# Fitting a small helical binder to a patch of tryptophan, proline and arginine

The target is a JAB domain-containing protein from Cyanobacteriota, and the binder is an 87-residue minibinder. Every structure here is modelled, and every effect on binding comes from a computed interface score, not an experiment.

Target: MTAQAPDQLRVDGHWLIVLERTLNAALPEEGCALLLGKTKDKSLELHRVWPCCNRWEPARERDHRFLLDPREQLLAQRWAREHALQVIGSAHSHPTSAAIPSQTDRELCFGPTLMVIASGLGNKRWRAWWLSGDDDGCEPRELPLRQGLAAGDQRLGK

Starting binder: MEGVELEFPDNEEYLAILRVRLSDNPDDELFDLIEYVAENVDDDKIYEALQKGINLVVAYVAEHGFSDDLNVTIYVTRDGDVEVEIE

Structure prediction before any mutation:
Amino acid sequence: MTAQAPDQLRVDGHWLIVLERTLNAALPEEGCALLLGKTKDKSLELHRVWPCCNRWEPARERDHRFLLDPREQLLAQRWAREHALQVIGSAHSHPTSAAIPSQTDRELCFGPTLMVIASGLGNKRWRAWWLSGDDDGCEPRELPLRQGLAAGDQRLGK
Amino acid sequence: MEGVELEFPDNEEYLAILRVRLSDNPDDELFDLIEYVAENVDDDKIYEALQKGINLVVAYVAEHGFSDDLNVTIYVTRDGDVEVEIE
Repeated sequence: MTAQAPDQLRVDGHWLIVLERTLNAALPEEGCALLLGKTKDKSLELHRVWPCCNRWEPARERDHRFLLDPREQLLAQRWAREHALQVIGSAHSHPTSAAIPSQTDRELCFGPTLMVIASGLGNKRWRAWWLSGDDDGCEPRELPLRQGLAAGDQRLGK
Repeated sequence: MEGVELEFPDNEEYLAILRVRLSDNPDDELFDLIEYVAENVDDDKIYEALQKGINLVVAYVAEHGFSDDLNVTIYVTRDGDVEVEIE
């Protein structure tokens, strides 16, 4: 059975702020976090951000590499299930490169997942990627990133 | 957020102290605490340390199960280290 392929990511601006704080606080190392949410129709919805510690070894490479702690992943999955959410993906920063998945990011992809990347170049640029995780599915497909859970519902346009 | 106390003492030991009582719905309370810290802490070193402390509490709950009422205190030392007390 083929995994569902979403066509966009919707975020609440509050959780984007939490994510930004988490990734910036790790500088000059790559920061990382787990993303908790759910699928609604063909959209991924980001509901919560779980800040993580970058566990890449050796530590001197953490300025351009990251690794999520498997214990944090397990805890986040348990927690999400109890709240009718899922771990929908992860986020990390590229302090000195573009917000595009690196070769390493793609090679460590083990299944369908969302990857959100923030670049430190110029204006901070957030980009969302879907990696399908099958034999050819580590080729990333960019998702439009929309604000829309709470604040993007047109009715806040005073 | 109810049940949360955050202070920035002017003393020689701590940059910040965060106290929370986890009682009714710890799942919601822990995620609300993450957002609370992001909204109420301006200093990035204190922010990072508090989030590390929250992650230690999550690990504790995962390993020991959740029971009624946990009183959690997260200390950020003047060196930027985190210390966690759970009762």

The site poses a mixed chemical problem. The target offers greasy surface at W15, V18, W50, P51, L75 and W79, but threads charge through it: R21, R48, R71 and R78 are positive, E72 and E82 negative. A binder has to cover the first without stranding the second. This one uses two helices and the loop between them.

Each trial edits the parent sequence, meaning the best design so far. An edit is carried forward only if it is predicted to improve on that parent.

## Trial 1: F31->Y

If you make F31->Y in this binder, predicted binding to the target goes up, and the substitution is carried forward. Position 31 is in helix 1, where the phenylalanine sits against the target's L36, R48, W50 and W79. Tyrosine keeps all of these but L36, adds W15, and its side chain hydrogen-bonds to the backbone of V49. The likely reason is that tyrosine keeps the aromatic ring and adds a polar group that finds a partner.

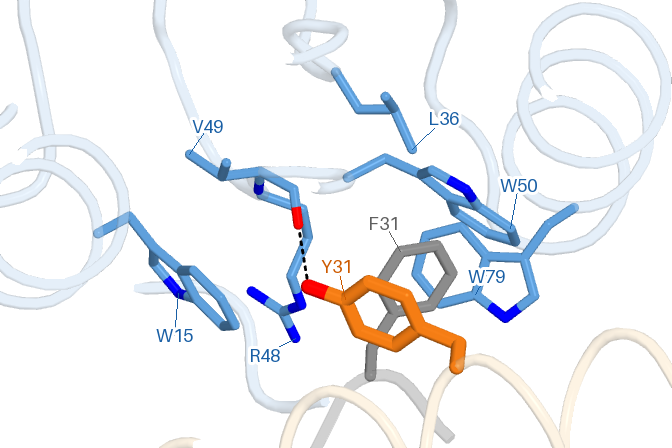
F31->Y in the binder, with the old side chain in gray, the new one in orange and target residues including R48, V49, W50 and W79 in blue. The close-ups each come from a single predicted structure, whose polar contacts are dashed; the text goes by what most predictions agree on, which may be fewer bonds.

## Trial 2: E35->D with D42->Q

Versus the parent sequence, the variant with E35->D and D42->Q is probably the weaker binder, by a large margin, so the parent stays. In the parent, E35 on helix 1 lies against the target's W15 and forms a salt bridge with R48, while D42, in the loop, hydrogen-bonds to R21 through its backbone. The model finds no reliable bound arrangement for the variant, so there are no new contacts to compare. Aspartate is shorter than glutamate and may not reach as well, but the two substitutions can't be separated here.

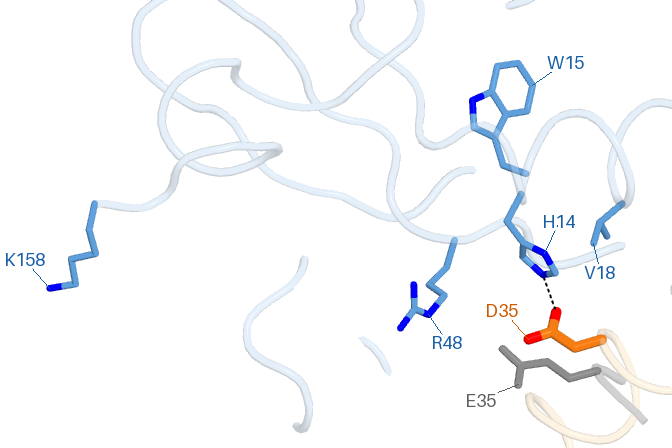
E35->D in the binder, near W15, V18 and R48 of the target.

## Trial 3: Q51->R

With Q51->R in place, the binder is predicted to underperform the parent sequence badly, and the glutamine is kept. Q51 is on helix 2, resting against the target's P51. With arginine there, the modelled complex is too uncertain to interpret. The one contact known from the parent doesn't explain so large a drop.

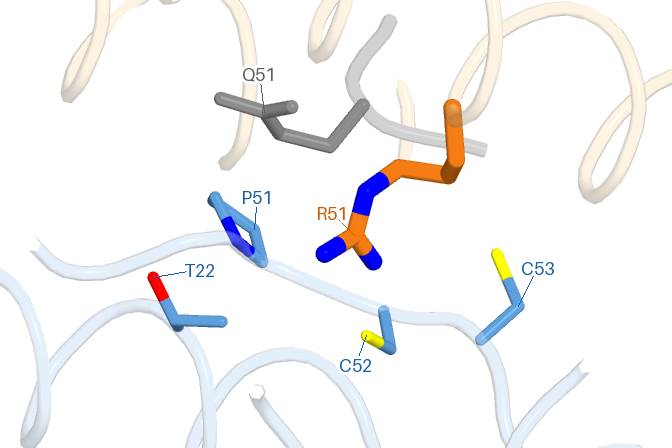
Q51->R in the binder, near P51, C52 and C53 of the target.

## Trial 4: E48->Y

E48->Y may render the binder more potent than the parent sequence at binding the target, according to the prediction, and it is carried forward. On helix 2, E48 touches the target's A25. Y48 covers both A25 and A26, although the neighboring Y47 gives up its own contact with A25. A plausible reason is size: a large aromatic side chain covers more of this small, nonpolar surface than a charged glutamate does.

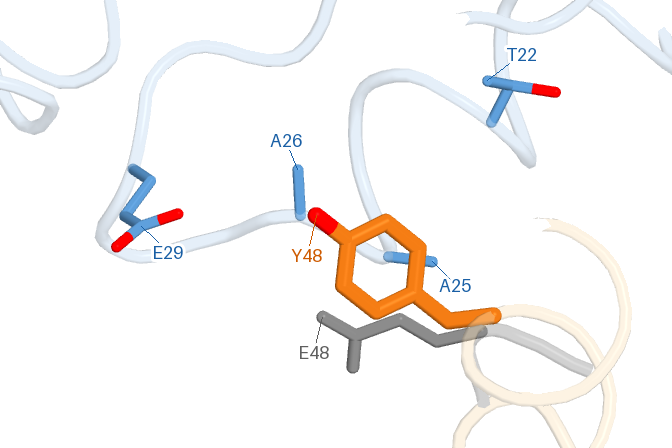
E48->Y in the binder, near A25 and A26 of the target.

## Trial 5: A38->I

If you make A38->I in this binder, predicted binding to the target goes up again, and isoleucine joins the parent sequence. Position 38 lies on helix 1, and its backbone hydrogen bond to the target's R21 is the same before and after. What changes is the side chain: isoleucine reaches W15 and V18, where alanine makes no side-chain contact. The gain probably comes from the extra greasy bulk meeting greasy target residues.

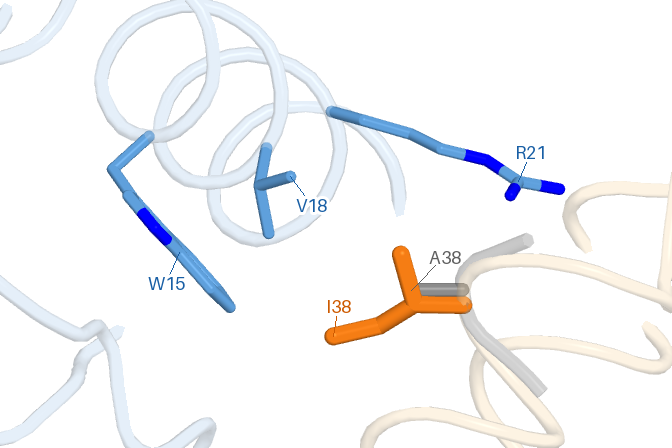
A38->I in the binder, near W15, V18 and R21 of the target.

## Trial 6: D42->P

Versus the parent sequence, the D42->P variant is probably an equally good binder, so the parent is left as it is. D42 is in the loop, and its contact with the target is a backbone hydrogen bond to R21. Proline keeps that bond. Since the aspartate side chain makes no contact of its own, losing its charge probably costs little.

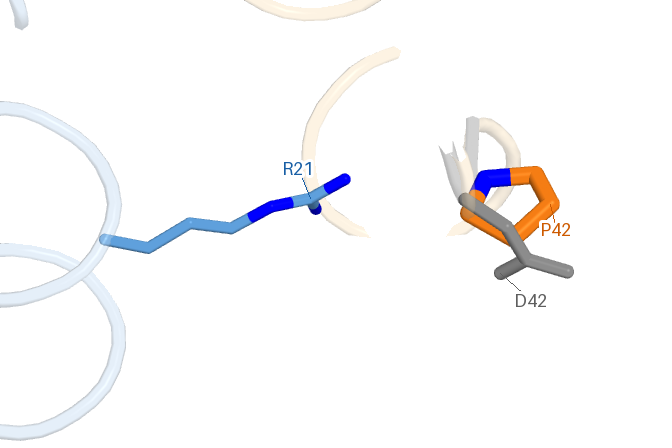
D42->P in the binder, near R21 of the target.

## Trial 7: D27->E

With D27->E in place, the binder is predicted to match the parent sequence, and the aspartate stays. D27, on helix 1, forms a salt bridge with the target's R78, touches L75, and sits uncomfortably close to the like-charged E82. Glutamate keeps both the salt bridge and the clash of charge, while exchanging L75 for W79. With the charge unchanged, a similar result is unsurprising.

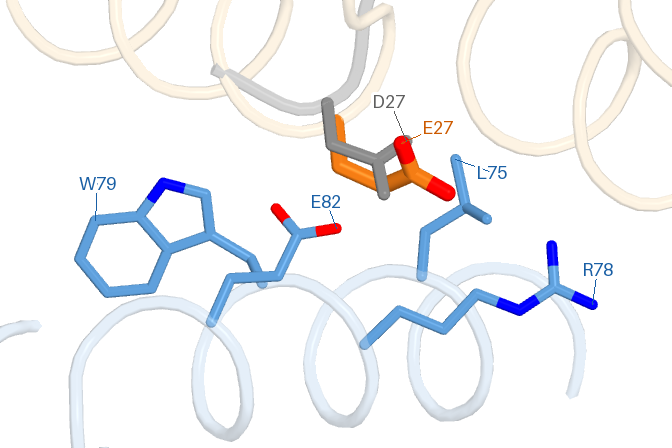
D27->E in the binder, near L75, R78, W79 and E82 of the target.

## Trial 8: I38->T

I38->T may render the binder less potent than the parent sequence at binding the target, by prediction, so isoleucine stays. Threonine retains the backbone hydrogen bond to the target's R21 but loses the side-chain contacts with W15 and V18. Nearby, E35 also loses W15 and its salt bridge with R48, and Y47 loses a hydrogen bond to T22. Threonine is smaller and more polar than isoleucine, which probably suits this greasy spot less well.

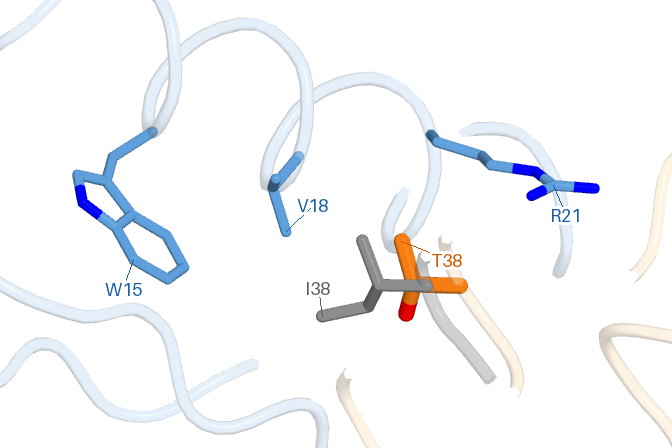
I38->T in the binder, near W15, V18 and R21 of the target.

## Trial 9: Y31->F with L56->A

If you make Y31->F and L56->A in this binder, predicted binding to the target stays put, and neither is carried forward. F31 regains L36, holds R48, W50 and W79, and adds L75 and A76, but has no hydroxyl to bond with V49. L56, on helix 2, only grazes the target's R55, and A56 makes no lasting contact. The ring at position 31 survives, which may be why binding holds, though a paired trial can't rule out effects that cancel.

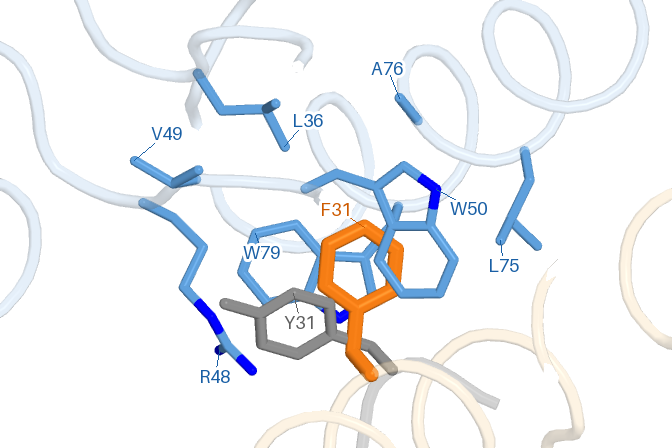
Y31->F in the binder, near R48, V49, W50 and W79 of the target.

## Trial 10: E35->M with Q51->R

Versus the parent sequence, the variant with E35->M and Q51->R is probably the stronger binder, and both substitutions are carried forward. M35 gives up the salt bridge with the target's R48 but keeps W15 and adds P51. R51 forms a salt bridge with E72, hydrogen-bonds to the backbone of P51 and lies against C52. Greasy contact at one position and paired charge at the other may both help, but the trial doesn't divide the credit. Nor does it settle why arginine, so poor in Trial 3, is tolerated here; the parent has also changed since then.

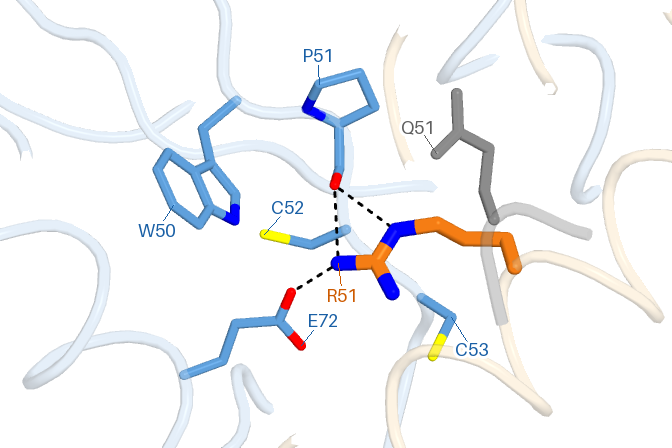
Q51->R in the binder, near P51, C52 and E72 of the target.

## Trial 11: Y31->K with I34->L

With Y31->K and I34->L in place, the binder is predicted to underperform the parent sequence by a wide margin, and the parent stays. Y31 holds the target's R48, W50 and W79, and its helix 1 neighbor I34 covers W50 and P51. No dependable pose emerges for the variant. Lysine removes the aromatic ring and brings positive charge close to R48, a likely problem, but the share due to leucine is unknown.

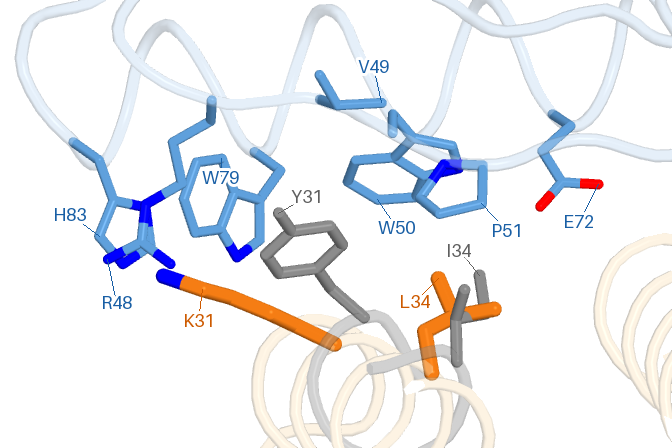
Y31->K and I34->L in the binder, laid onto the earlier design's pose, near R48, W50, P51 and W79 of the target.

## Trial 12: Y31->I

Y31->I may render the binder far less potent than the parent sequence at binding the target, the model suggests, so tyrosine stays. Isoleucine is greasy but has neither an aromatic ring nor a hydroxyl, and the predicted complex loses its definition. This single substitution suggests that greasiness alone doesn't satisfy the site around W50 and W79.

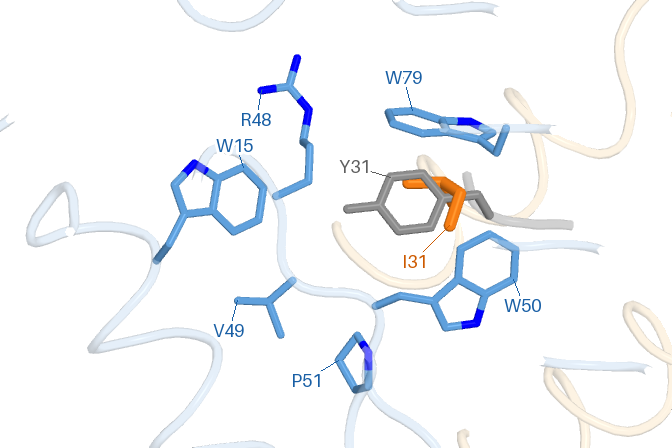
Y31->I in the binder, near R48, V49, W50 and W79 of the target.

## Trial 13: M35->D

If you make M35->D in this binder, predicted binding to the target goes down sharply, and methionine stays. M35 rests on the target's W15 and P51. Aspartate is short and charged, a probable mismatch for those two residues, and the model offers no trustworthy pose to examine.

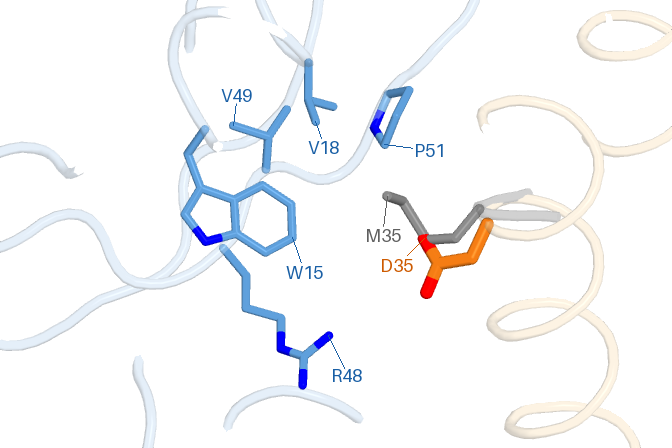
M35->D in the binder, laid onto the earlier design's pose, near W15 and P51 of the target.

## Trial 14: E63->D

Versus the parent sequence, the E63->D variant is probably an equally good binder, and glutamate is kept. E63, on helix 2, forms a salt bridge with the target's R71, and so does D63. The negative charge appears to matter more than the side chain's length.

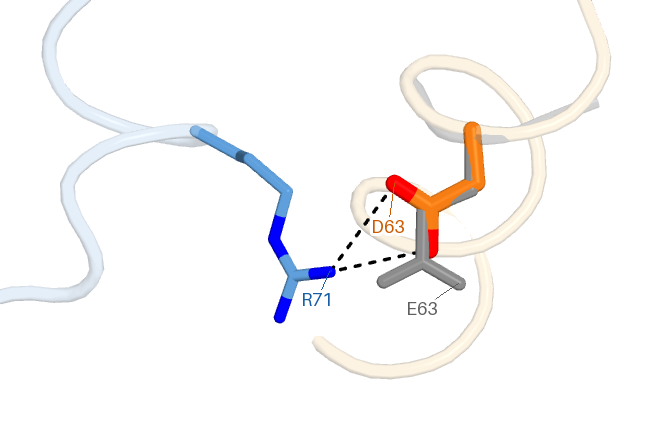
E63->D in the binder, near R71 of the target.

## Trial 15: V41->T

With V41->T in place, the binder is predicted to match the parent sequence, which stays unchanged. V41 is in the loop and meets the target's R21 through a backbone hydrogen bond, which threonine preserves. As the side chain makes no contact, its identity probably matters little.

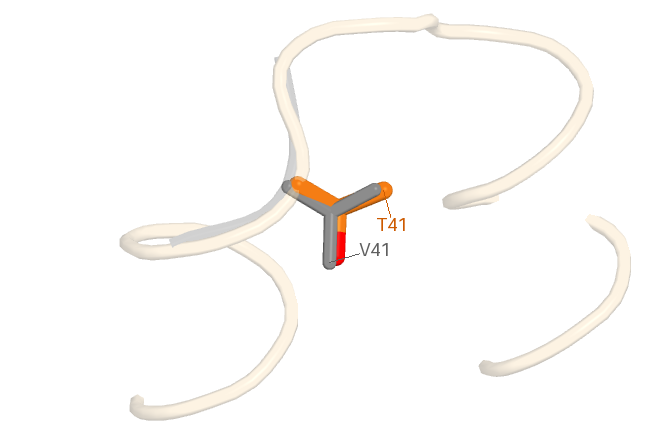
V41->T in the binder, with no target residue close enough to be drawn.

## The design that emerges

The overall best is the design from Trial 10, predicted to bind far better than the start. It carries F31->Y, E35->M, A38->I, E48->Y and Q51->R.

Final binder: MEGVELEFPDNEEYLAILRVRLSDNPDDELYDLIMYVIENVDDDKIYYALRKGINLVVAYVAEHGFSDDLNVTIYVTRDGDVEVEIE

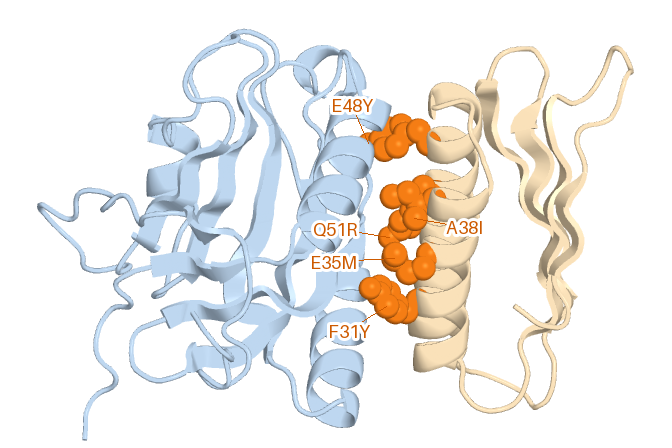
The whole final complex, with the target in pale blue, the binder in pale orange and the side chains that differ from the start as orange spheres.

## What this target wants from a binder

The predictions favor an aromatic residue at binder position 31, facing the target's R48, W50 and W79. Tyrosine is the safe choice; phenylalanine may serve, while isoleucine fails and lysine fails alongside a second change.

Positions 35 and 38 favor greasy side chains with some bulk, methionine and isoleucine, near the target's W15 and P51. Aspartate at 35 and threonine at 38 are best avoided. At 48, tyrosine is favored over glutamate beside A25 and A26.

Charge helps where it has a partner: a negative residue at 27 for R78 and at 63 for R71, with either acid acceptable. Arginine at 51 can pair with E72, but its value seems to depend on the rest of the design. In the loop, 41 and 42 tolerate the single changes tried, as long as their backbone bonds to R21 remain.